The target is the ATP synthase epsilon chain from the Terrabacteria group.

Target sequence: MMFKVMTQQGQSYQDEIEYAILKNEEGQMGILKDHIPIIVHIKEGYLKLVMDKATSFLVVERAVVEFKDNLLTVLALEAQIGANLEKAEQAFSDAKKERLELSKRENVDFSKQERELKENITKSKAGRV

Starting antibody Fv, numbered sequentially along its heavy (H:) and light (L:) chains: VH: QITLKESGPTLVKPTQTLTLTCTVSGFSLTDYDVHWIRQPPGKALEWLGVIERNDNKDYNAAFMSRLTITKDNSKNQVVLTMNNMDPVDTATYYCARDLGGQNIFDYWGQGTLVTVSS VL: DIQMTQSPSSLSASVGDRVTITCKASQDISILVAWYQQKPGKAPKLLIYDAEIRHTGVPDRFSGSGYGTDFTFTISSLQPEDIATYFCQQHYSDMLTFGQGTKLEIK

Backbone model:
Amino acid sequence: MMFKVMTQQGQSYQDEIEYAILKNEEGQMGILKDHIPIIVHIKEGYLKLVMDKATSFLVVERAVVEFKDNLLTVLALEAQIGANLEKAEQAFSDAKKERLELSKRENVDFSKQERELKENITKSKAGRV
Amino acid sequence: QITLKESGPTLVKPTQTLTLTCTVSGFSLTDYDVHWIRQPPGKALEWLGVIERNDNKDYNAAFMSRLTITKDNSKNQVVLTMNNMDPVDTATYYCARDLGGQNIFDYWGQGTLVTVSS
Amino acid sequence: DIQMTQSPSSLSASVGDRVTITCKASQDISILVAWYQQKPGKAPKLLIYDAEIRHTGVPDRFSGSGYGTDFTFTISSLQPEDIATYFCQQHYSDMLTFGQGTKLEIK
Repeated sequence: MMFKVMTQQGQSYQDEIEYAILKNEEGQMGILKDHIPIIVHIKEGYLKLVMDKATSFLVVERAVVEFKDNLLTVLALEAQIGANLEKAEQAFSDAKKERLELSKRENVDFSKQERELKENITKSKAGRV
Repeated sequence: QITLKESGPTLVKPTQTLTLTCTVSGFSLTDYDVHWIRQPPGKALEWLGVIERNDNKDYNAAFMSRLTITKDNSKNQVVLTMNNMDPVDTATYYCARDLGGQNIFDYWGQGTLVTVSS
Repeated sequence: DIQMTQSPSSLSASVGDRVTITCKASQDISILVAWYQQKPGKAPKLLIYDAEIRHTGVPDRFSGSGYGTDFTFTISSLQPEDIATYFCQQHYSDMLTFGQGTKLEIK
């Protein structure tokens, strides 16, 4: 199945995966090939991405995950990938600190960023790219 | 059939360098990571380090100053070198295959006991 | 380094008993714990990973659960061949660590 992630800052990544495990505030779930269509919200959590001979972790903040037609799509405020969960969480922490420092200098409102992310998710779900 | 087998000296004197060879079969070292783990008699397993399919290496910080892991993909061999051996390094040494890069071990060698004494 | 602390250090049980072993991590490791069986004089054998997933060929009587810092390994009906030491291992970080083990005896 195909995996894609896009962030508010314009970062993107895609790859072919065997399956994913989603972990959020309420628990975890597996998504395999031919899983029924689903939409899941992740305030803070991760996806474990399993390939044939490799595993990666995608740590996300304020994400919407959609599975449809064997395509797993993630739209997130912040997303960072790593070979294990510790590395992905460290990369996420570093990226979040950098974003917060830029926000302070540029007077960027986090509420505005959250609103823009929600609007982008709605457009992508309706077929908007 | 997937196998790993450790070979090398079973007796080493203090301060000497230990060299162990892990010979693998049934899989390619270009496709799988191989780790070294030891078990002192009656004690917990201790992770020593890994050599990844792409030749990247990572070591337990406690051993990194005297530990080297290398491999030869064409010979199906992974080599552990550990300098300045001490009696506390007496242990059974294992090589093990990583399950899909998850840092868990689906196949282990039988292990080789290395005794460090005068 | 992430410390993995097992309880109990040893236990004795009868065939058919339900056996429970716990493992506590010194920090949140999500679900990233594995369980191994080591019989005397043998290398460890992978039983469970990601807290609850049985490795291929592992009998149904072996199970695992937990998240965060508290993990449980269970043998639902103890068999004579289950005499072994059982270890947990975290695979959350690059610095891999193992529990000190639980020695299981039949009696």

All structures and outcomes here are computed predictions, and none has been checked by experiment.

Q: What happens if we swap H:Arg53 to Leu in CDR-H2?

A: The swap is predicted to strengthen binding. Arginine hydrogen-bonds to the backbone of target Lys53, whereas leucine rests against target Lys53, Arg128 and Val129. A neutral side chain may be more comfortable than a positive one beside lysine and arginine. This variant becomes the current lead.

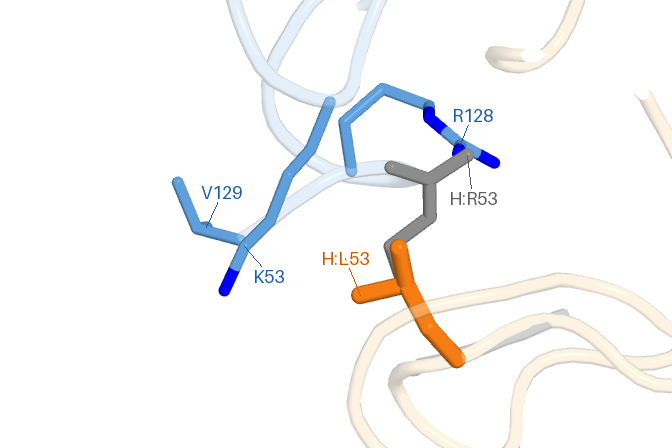
H:Arg53 (gray) to Leu (orange) is shown with target Lys53, Arg128 and Val129 (blue), the old binder overlaid on the new pose. These views use one predicted model apiece and draw its polar contacts as dashes; the text counts only contacts that most of the models share.

Q: How does L:Ser30 to Asn, in CDR-L1, compare with the current lead?

A: It is a far poorer predicted binder. Serine hydrogen-bonds to target Tyr46, and with asparagine the antibody cannot be placed reliably. Both are polar, so the bond may depend on serine's short reach. Serine stays.

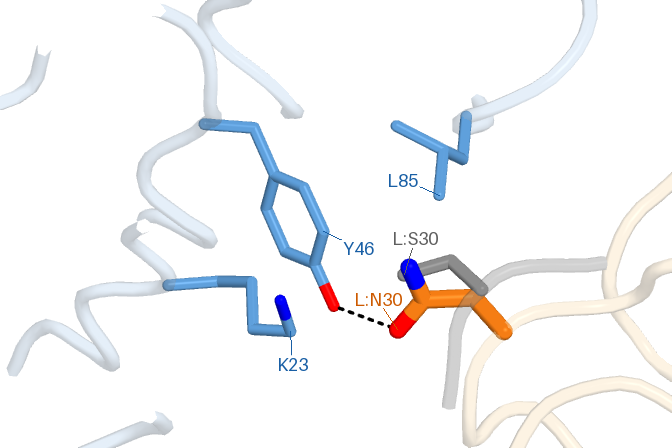
L:Ser30 to Asn is shown beside target Lys23, Tyr46 and Leu85.

Q: What about L:Glu52 to Ser in CDR-L2, together with L:Ser93 to Asn in CDR-L3?

A: Predicted affinity increases. L:Ser52 keeps the hydrogen bond that glutamate makes to target Gln28. L:Asn93 lies against target Glu86, as serine does, and adds a hydrogen bond to it. An amide is a good donor for a carboxylate, but this round cannot divide the credit between the swaps. Both join the current lead.

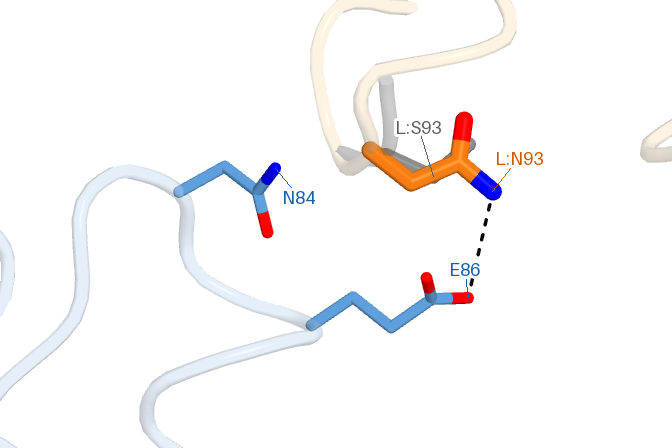
L:Ser93 to Asn appears with target Asn84 and Glu86.

Q: Suppose we change H:Thr30 to Arg in CDR-H1 and H:Gly101 to Pro in CDR-H3. What follows?

A: A large predicted loss follows, and neither swap is kept. In the current lead, H:Thr30 only grazes target Lys53 and H:Gly101 only grazes target Thr55, so these contacts hardly explain why the variant lacks a dependable pose. Proline might distort the loop, or arginine might repel the lysine.

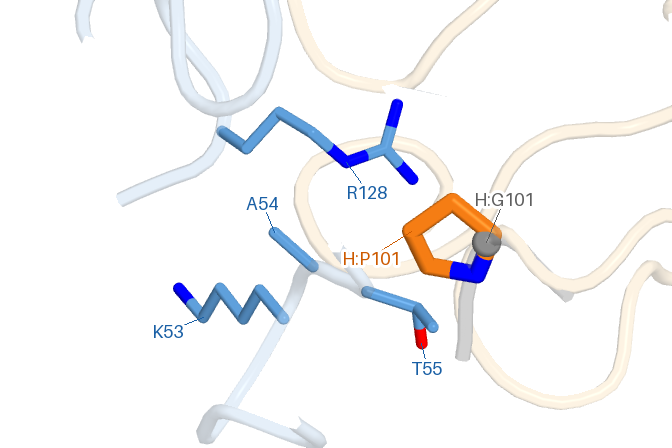
H:Gly101 to Pro is overlaid on the earlier pose, with target Lys53, Ala54, Thr55 and Arg128.

Q: How does CDR-H3 respond to H:Gly101 to Trp plus H:Gln102 to Tyr?

A: The pair is predicted to weaken binding greatly. H:Gln102 hydrogen-bonds to target Lys48 and sits against both that lysine and target Thr55, which H:Gly101 just brushes. The variant has no trustworthy placement. The aromatic rings may crowd this strand surface, or the glutamine's bond may be missed. The current lead stands.

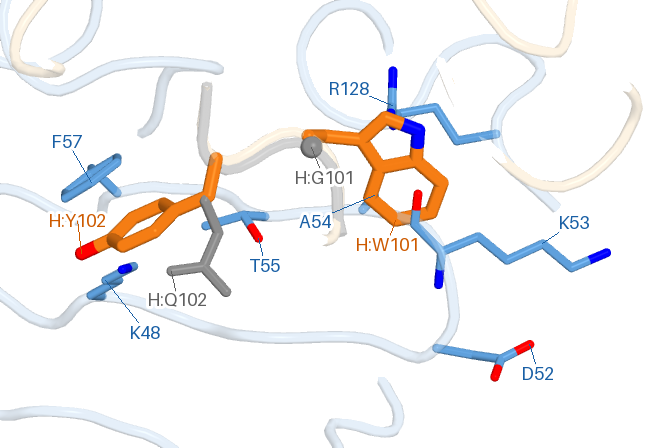
H:Gly101 to Trp and H:Gln102 to Tyr are overlaid on the earlier pose, near target Lys48, Lys53, Thr55 and Phe57.

Q: And H:Gly100 to Gln, in the same loop?

A: This variant is expected to be a much stronger binder. Glycine offers only backbone hydrogen bonds to target Thr55. Glutamine preserves them, packs against target Val50, and hydrogen-bonds to target Glu18 and the backbone of target Met51. Its length and amide tip seem to reach new partners without disturbing the backbone pairing. The swap is carried forward.

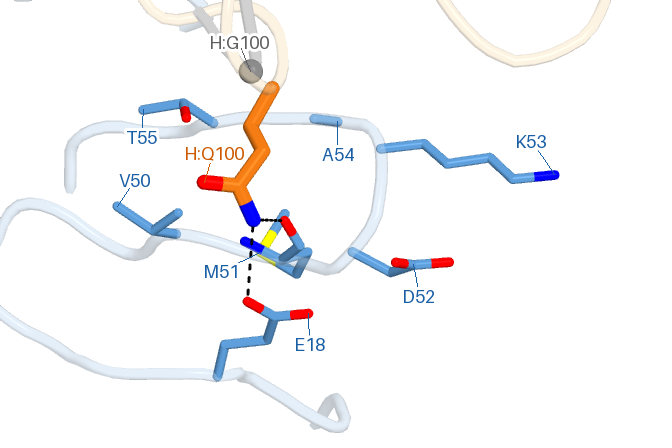
H:Gly100 to Gln is shown among target residues including Glu18, Val50, Met51 and Thr55.

Q: What do you expect from L:Ser30 to Ile, with L:His91 to Glu in CDR-L3?

A: Predicted affinity decreases sharply. L:Ser30 touches and hydrogen-bonds to target Tyr46, while L:His91 scarcely reaches target Lys48. Isoleucine has no hydroxyl for that bond, and glutamate adds a charge that may be poorly accommodated. With no reliable pose, either could be responsible, and both are dropped.

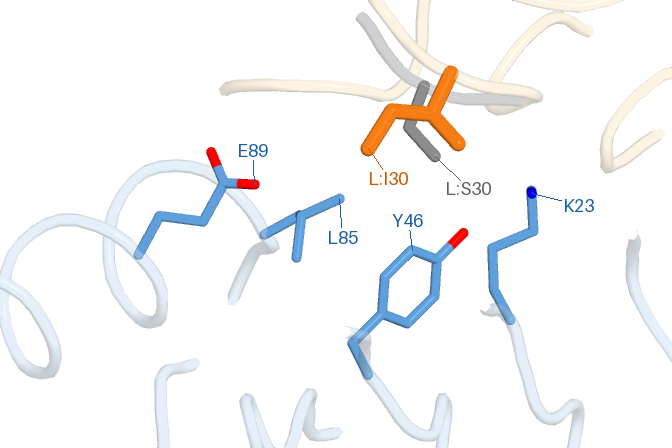
L:Ser30 to Ile appears with target Lys23, Tyr46, Leu85 and Glu89.

Q: Where does H:Asp31 to Ile in CDR-H1, combined with L:Tyr92 to Asn in CDR-L3, take us?

A: To a far poorer predicted binder, which is set aside. H:Asp31 forms a salt bridge with target Lys53. L:Tyr92 lies along the target helix at Leu85, Glu86 and Glu89, making backbone hydrogen bonds with Leu85 and Glu86 and a further bond to Glu89. The variant's contacts are uncertain, but it gives up both a charge and a broad ring that appear useful.

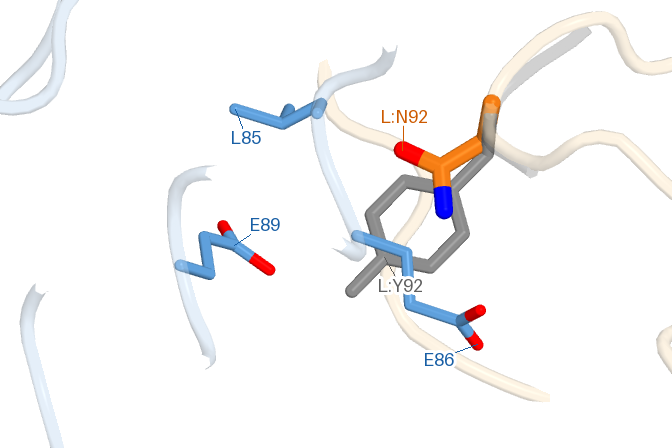
L:Tyr92 to Asn is overlaid on the earlier pose, beside target Leu85, Glu86 and Glu89.

Q: What if the swaps are L:Ser52 to Tyr and L:Tyr92 to His?

A: They bring a large predicted loss, and no convincing complex emerges. Histidine is aromatic, but may be too small to reproduce tyrosine's packing on the helix and its bond to target Glu89. A tyrosine at L:52 may also be too bulky where serine bonds to target Gln28. Neither is adopted.

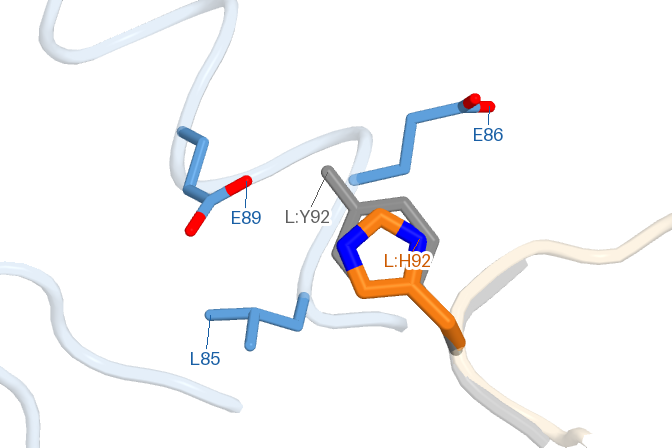
L:Tyr92 to His is set on the earlier pose, with target Leu85, Glu86 and Glu89.

Q: How does L:Leu32 to Trp, in CDR-L1, fare?

A: It is predicted to weaken binding severely. Leucine nestles against target Phe57 and Leu85, a hydrophobic patch spanning strand and helix. Tryptophan is hydrophobic too, yet leaves the pose unresolved, which suggests there is too little room for its rings. Leucine remains.

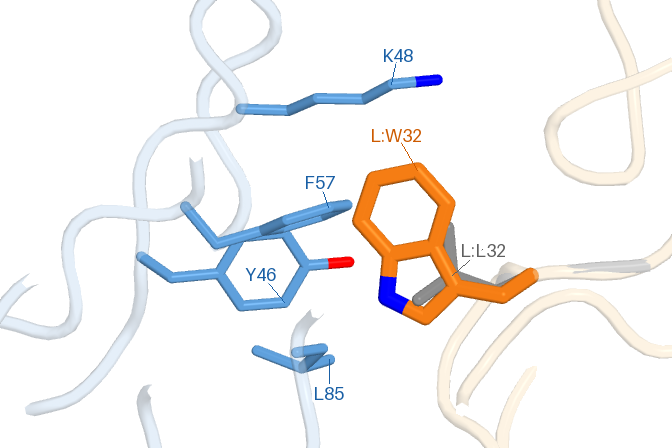
L:Leu32 to Trp is overlaid on the earlier pose, among target Tyr46, Lys48, Phe57 and Leu85.

Q: What comes of L:Ser30 to Ala alongside L:Asp50 to Arg in CDR-L2?

A: The result is expected to be a much weaker binder, and its placement is uncertain. L:Asp50 makes a salt bridge with target Lys48, which arginine would probably repel. Alanine, meanwhile, lacks the hydroxyl that serine offers target Tyr46. This round cannot separate the effects, and the current lead is unchanged.

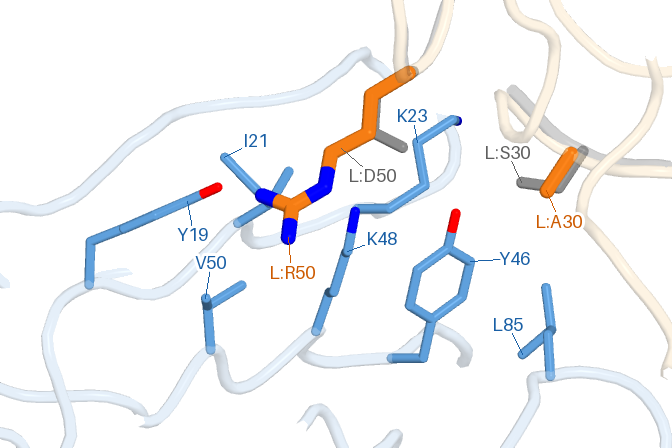
L:Asp50 to Arg and L:Ser30 to Ala are set on the earlier pose, near target Ile21, Lys23, Tyr46 and Lys48.

Q: What about H:Leu53 to Ala with L:Asp50 to Glu?

A: Predicted affinity decreases steeply, and no dependable pose is found. In the current lead, H:Leu53 now only skims target Lys53, so trimming it removes little visible contact. Glutamate keeps the charge facing target Lys48, but its extra length may misalign the salt bridge. Neither swap is tested alone here, and neither is kept.

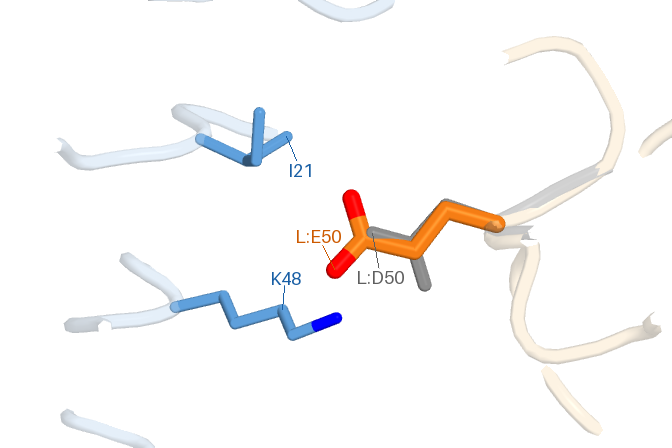
L:Asp50 to Glu is overlaid on the earlier pose, with target Ile21 and Lys48.

Q: What does L:Ser30 to Tyr do by itself?

A: It makes a far poorer predicted binder. Tyrosine packs against target Tyr46, Leu85 and Glu89 and hydrogen-bonds to that glutamate, but serine's bond to target Tyr46 is gone. A broader contact is not necessarily a better one. Taken with the asparagine, isoleucine and alanine variants, this suggests the site wants a small hydroxyl side chain, and serine is retained.

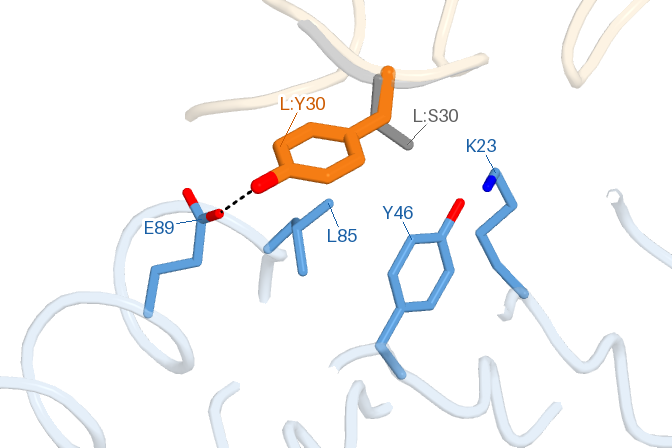
L:Ser30 to Tyr is shown with target Lys23, Tyr46, Leu85 and Glu89.

Q: And H:Asp31 to Ile on its own?

A: This is a predicted loss, so aspartate stays. Isoleucine still leans on target Lys53 but cannot form the salt bridge, which probably accounts for the decline. The loss is milder than when L:Tyr92 to Asn accompanies it, implying that the tyrosine swap adds to the damage in that round.

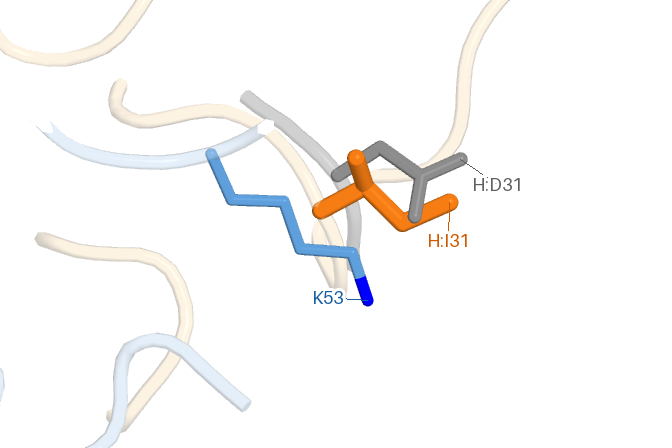
H:Asp31 to Ile appears next to target Lys53.

Q: How does L:Ser52 to Lys compare?

A: It is expected to be a much weaker binder. The antibody adopts a different pose, the hydrogen bond to target Gln28 disappears, and the lysine makes only glancing contact with target Leu32. A long, positive side chain may not fit the original arrangement. The swap is discarded.

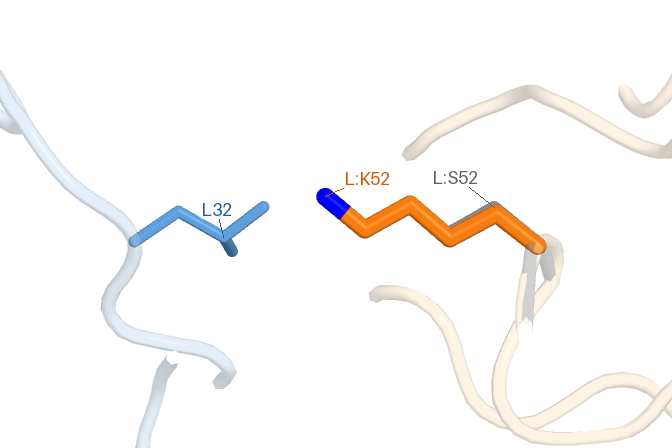
L:Ser52 to Lys is shown with target Leu32, the old binder overlaid on the new pose.

Q: What happens with L:Ser52 to Pro?

A: Proline is predicted to weaken binding greatly, and the complex cannot be modelled with confidence. Its side chain cannot replace serine's hydrogen bond to target Gln28, and its ring may reshape CDR-L2. The current lead keeps serine.

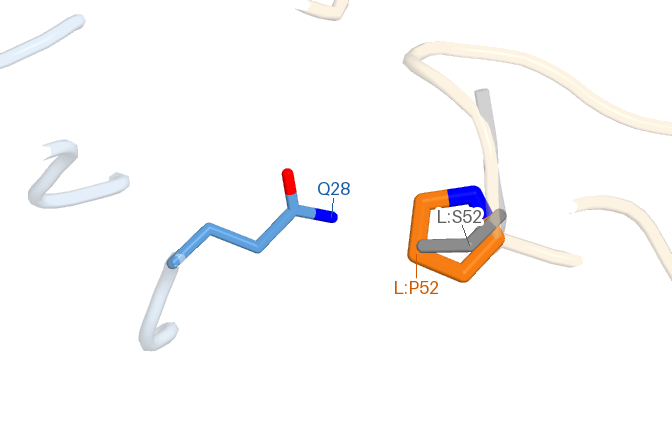
L:Ser52 to Pro is set on the earlier pose, beside target Gln28.

Q: What is the effect of L:Asp50 to Ile?

A: The predicted loss is large, and the pose is unreliable. Aspartate both touches target Lys48 and pairs with its charge, whereas isoleucine offers that charge no partner. Together with the arginine and glutamate variants, this points to a need for a short acidic residue. Aspartate stays.

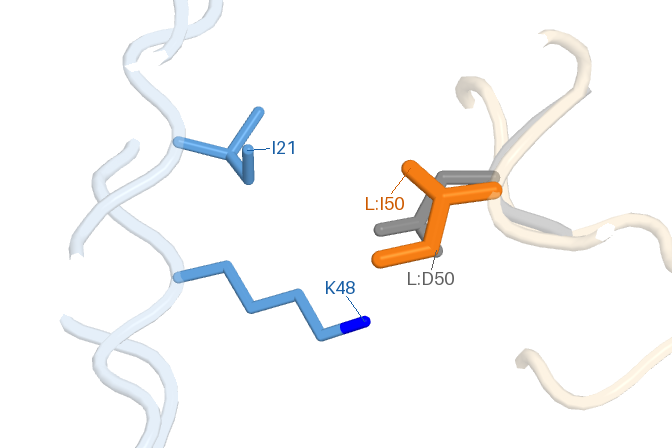
L:Asp50 to Ile is overlaid on the earlier pose, with target Ile21 and Lys48.

The best design overall carries H:Arg53 to Leu, H:Gly100 to Gln, L:Glu52 to Ser and L:Ser93 to Asn. It is a far better predicted binder than the start, with a confidently modelled interface.

Its sequence: VH: QITLKESGPTLVKPTQTLTLTCTVSGFSLTDYDVHWIRQPPGKALEWLGVIELNDNKDYNAAFMSRLTITKDNSKNQVVLTMNNMDPVDTATYYCARDLQGQNIFDYWGQGTLVTVSS VL: DIQMTQSPSSLSASVGDRVTITCKASQDISILVAWYQQKPGKAPKLLIYDASIRHTGVPDRFSGSGYGTDFTFTISSLQPEDIATYFCQQHYNDMLTFGQGTKLEIK

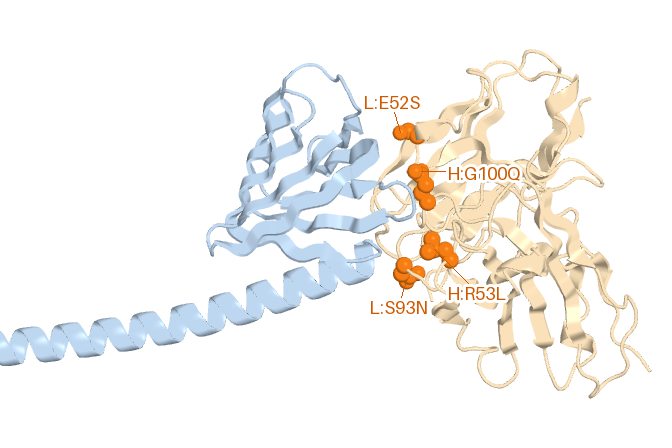
The whole final complex shows the target in pale blue and the binder in pale orange, with side chains that differ from the start as orange spheres.

Along the target's strands and nearby loop, the predictions favor polar side chains of well-matched length. H:Gln100 reaches target Glu18, Val50 and Met51 while holding target Thr55 through its backbone. L:Asp50 and H:Gln102 engage target Lys48, and H:Asp31 pairs with target Lys53, near which leucine is preferred to arginine at H:53. Small hydroxyl side chains at L:30 and L:52 suit target Tyr46 and Gln28.

Toward the helix, they favor a medium-sized hydrophobe at L:32 against target Phe57 and Leu85, and tyrosine at L:92 along target Leu85, Glu86 and Glu89. The best design also bonds L:Asn93 to target Glu86 and L:Asp94 to target Asn84 and Lys87, though neither position is varied alone.

The predictions argue against enlarging L:30 or L:32, placing lysine or proline at L:52, and trading the aspartate at H:31 or L:50 for a hydrophobe. Proline or aromatic bulk around H:101 and H:102 also looks unfavorable, although that evidence comes only from paired swaps.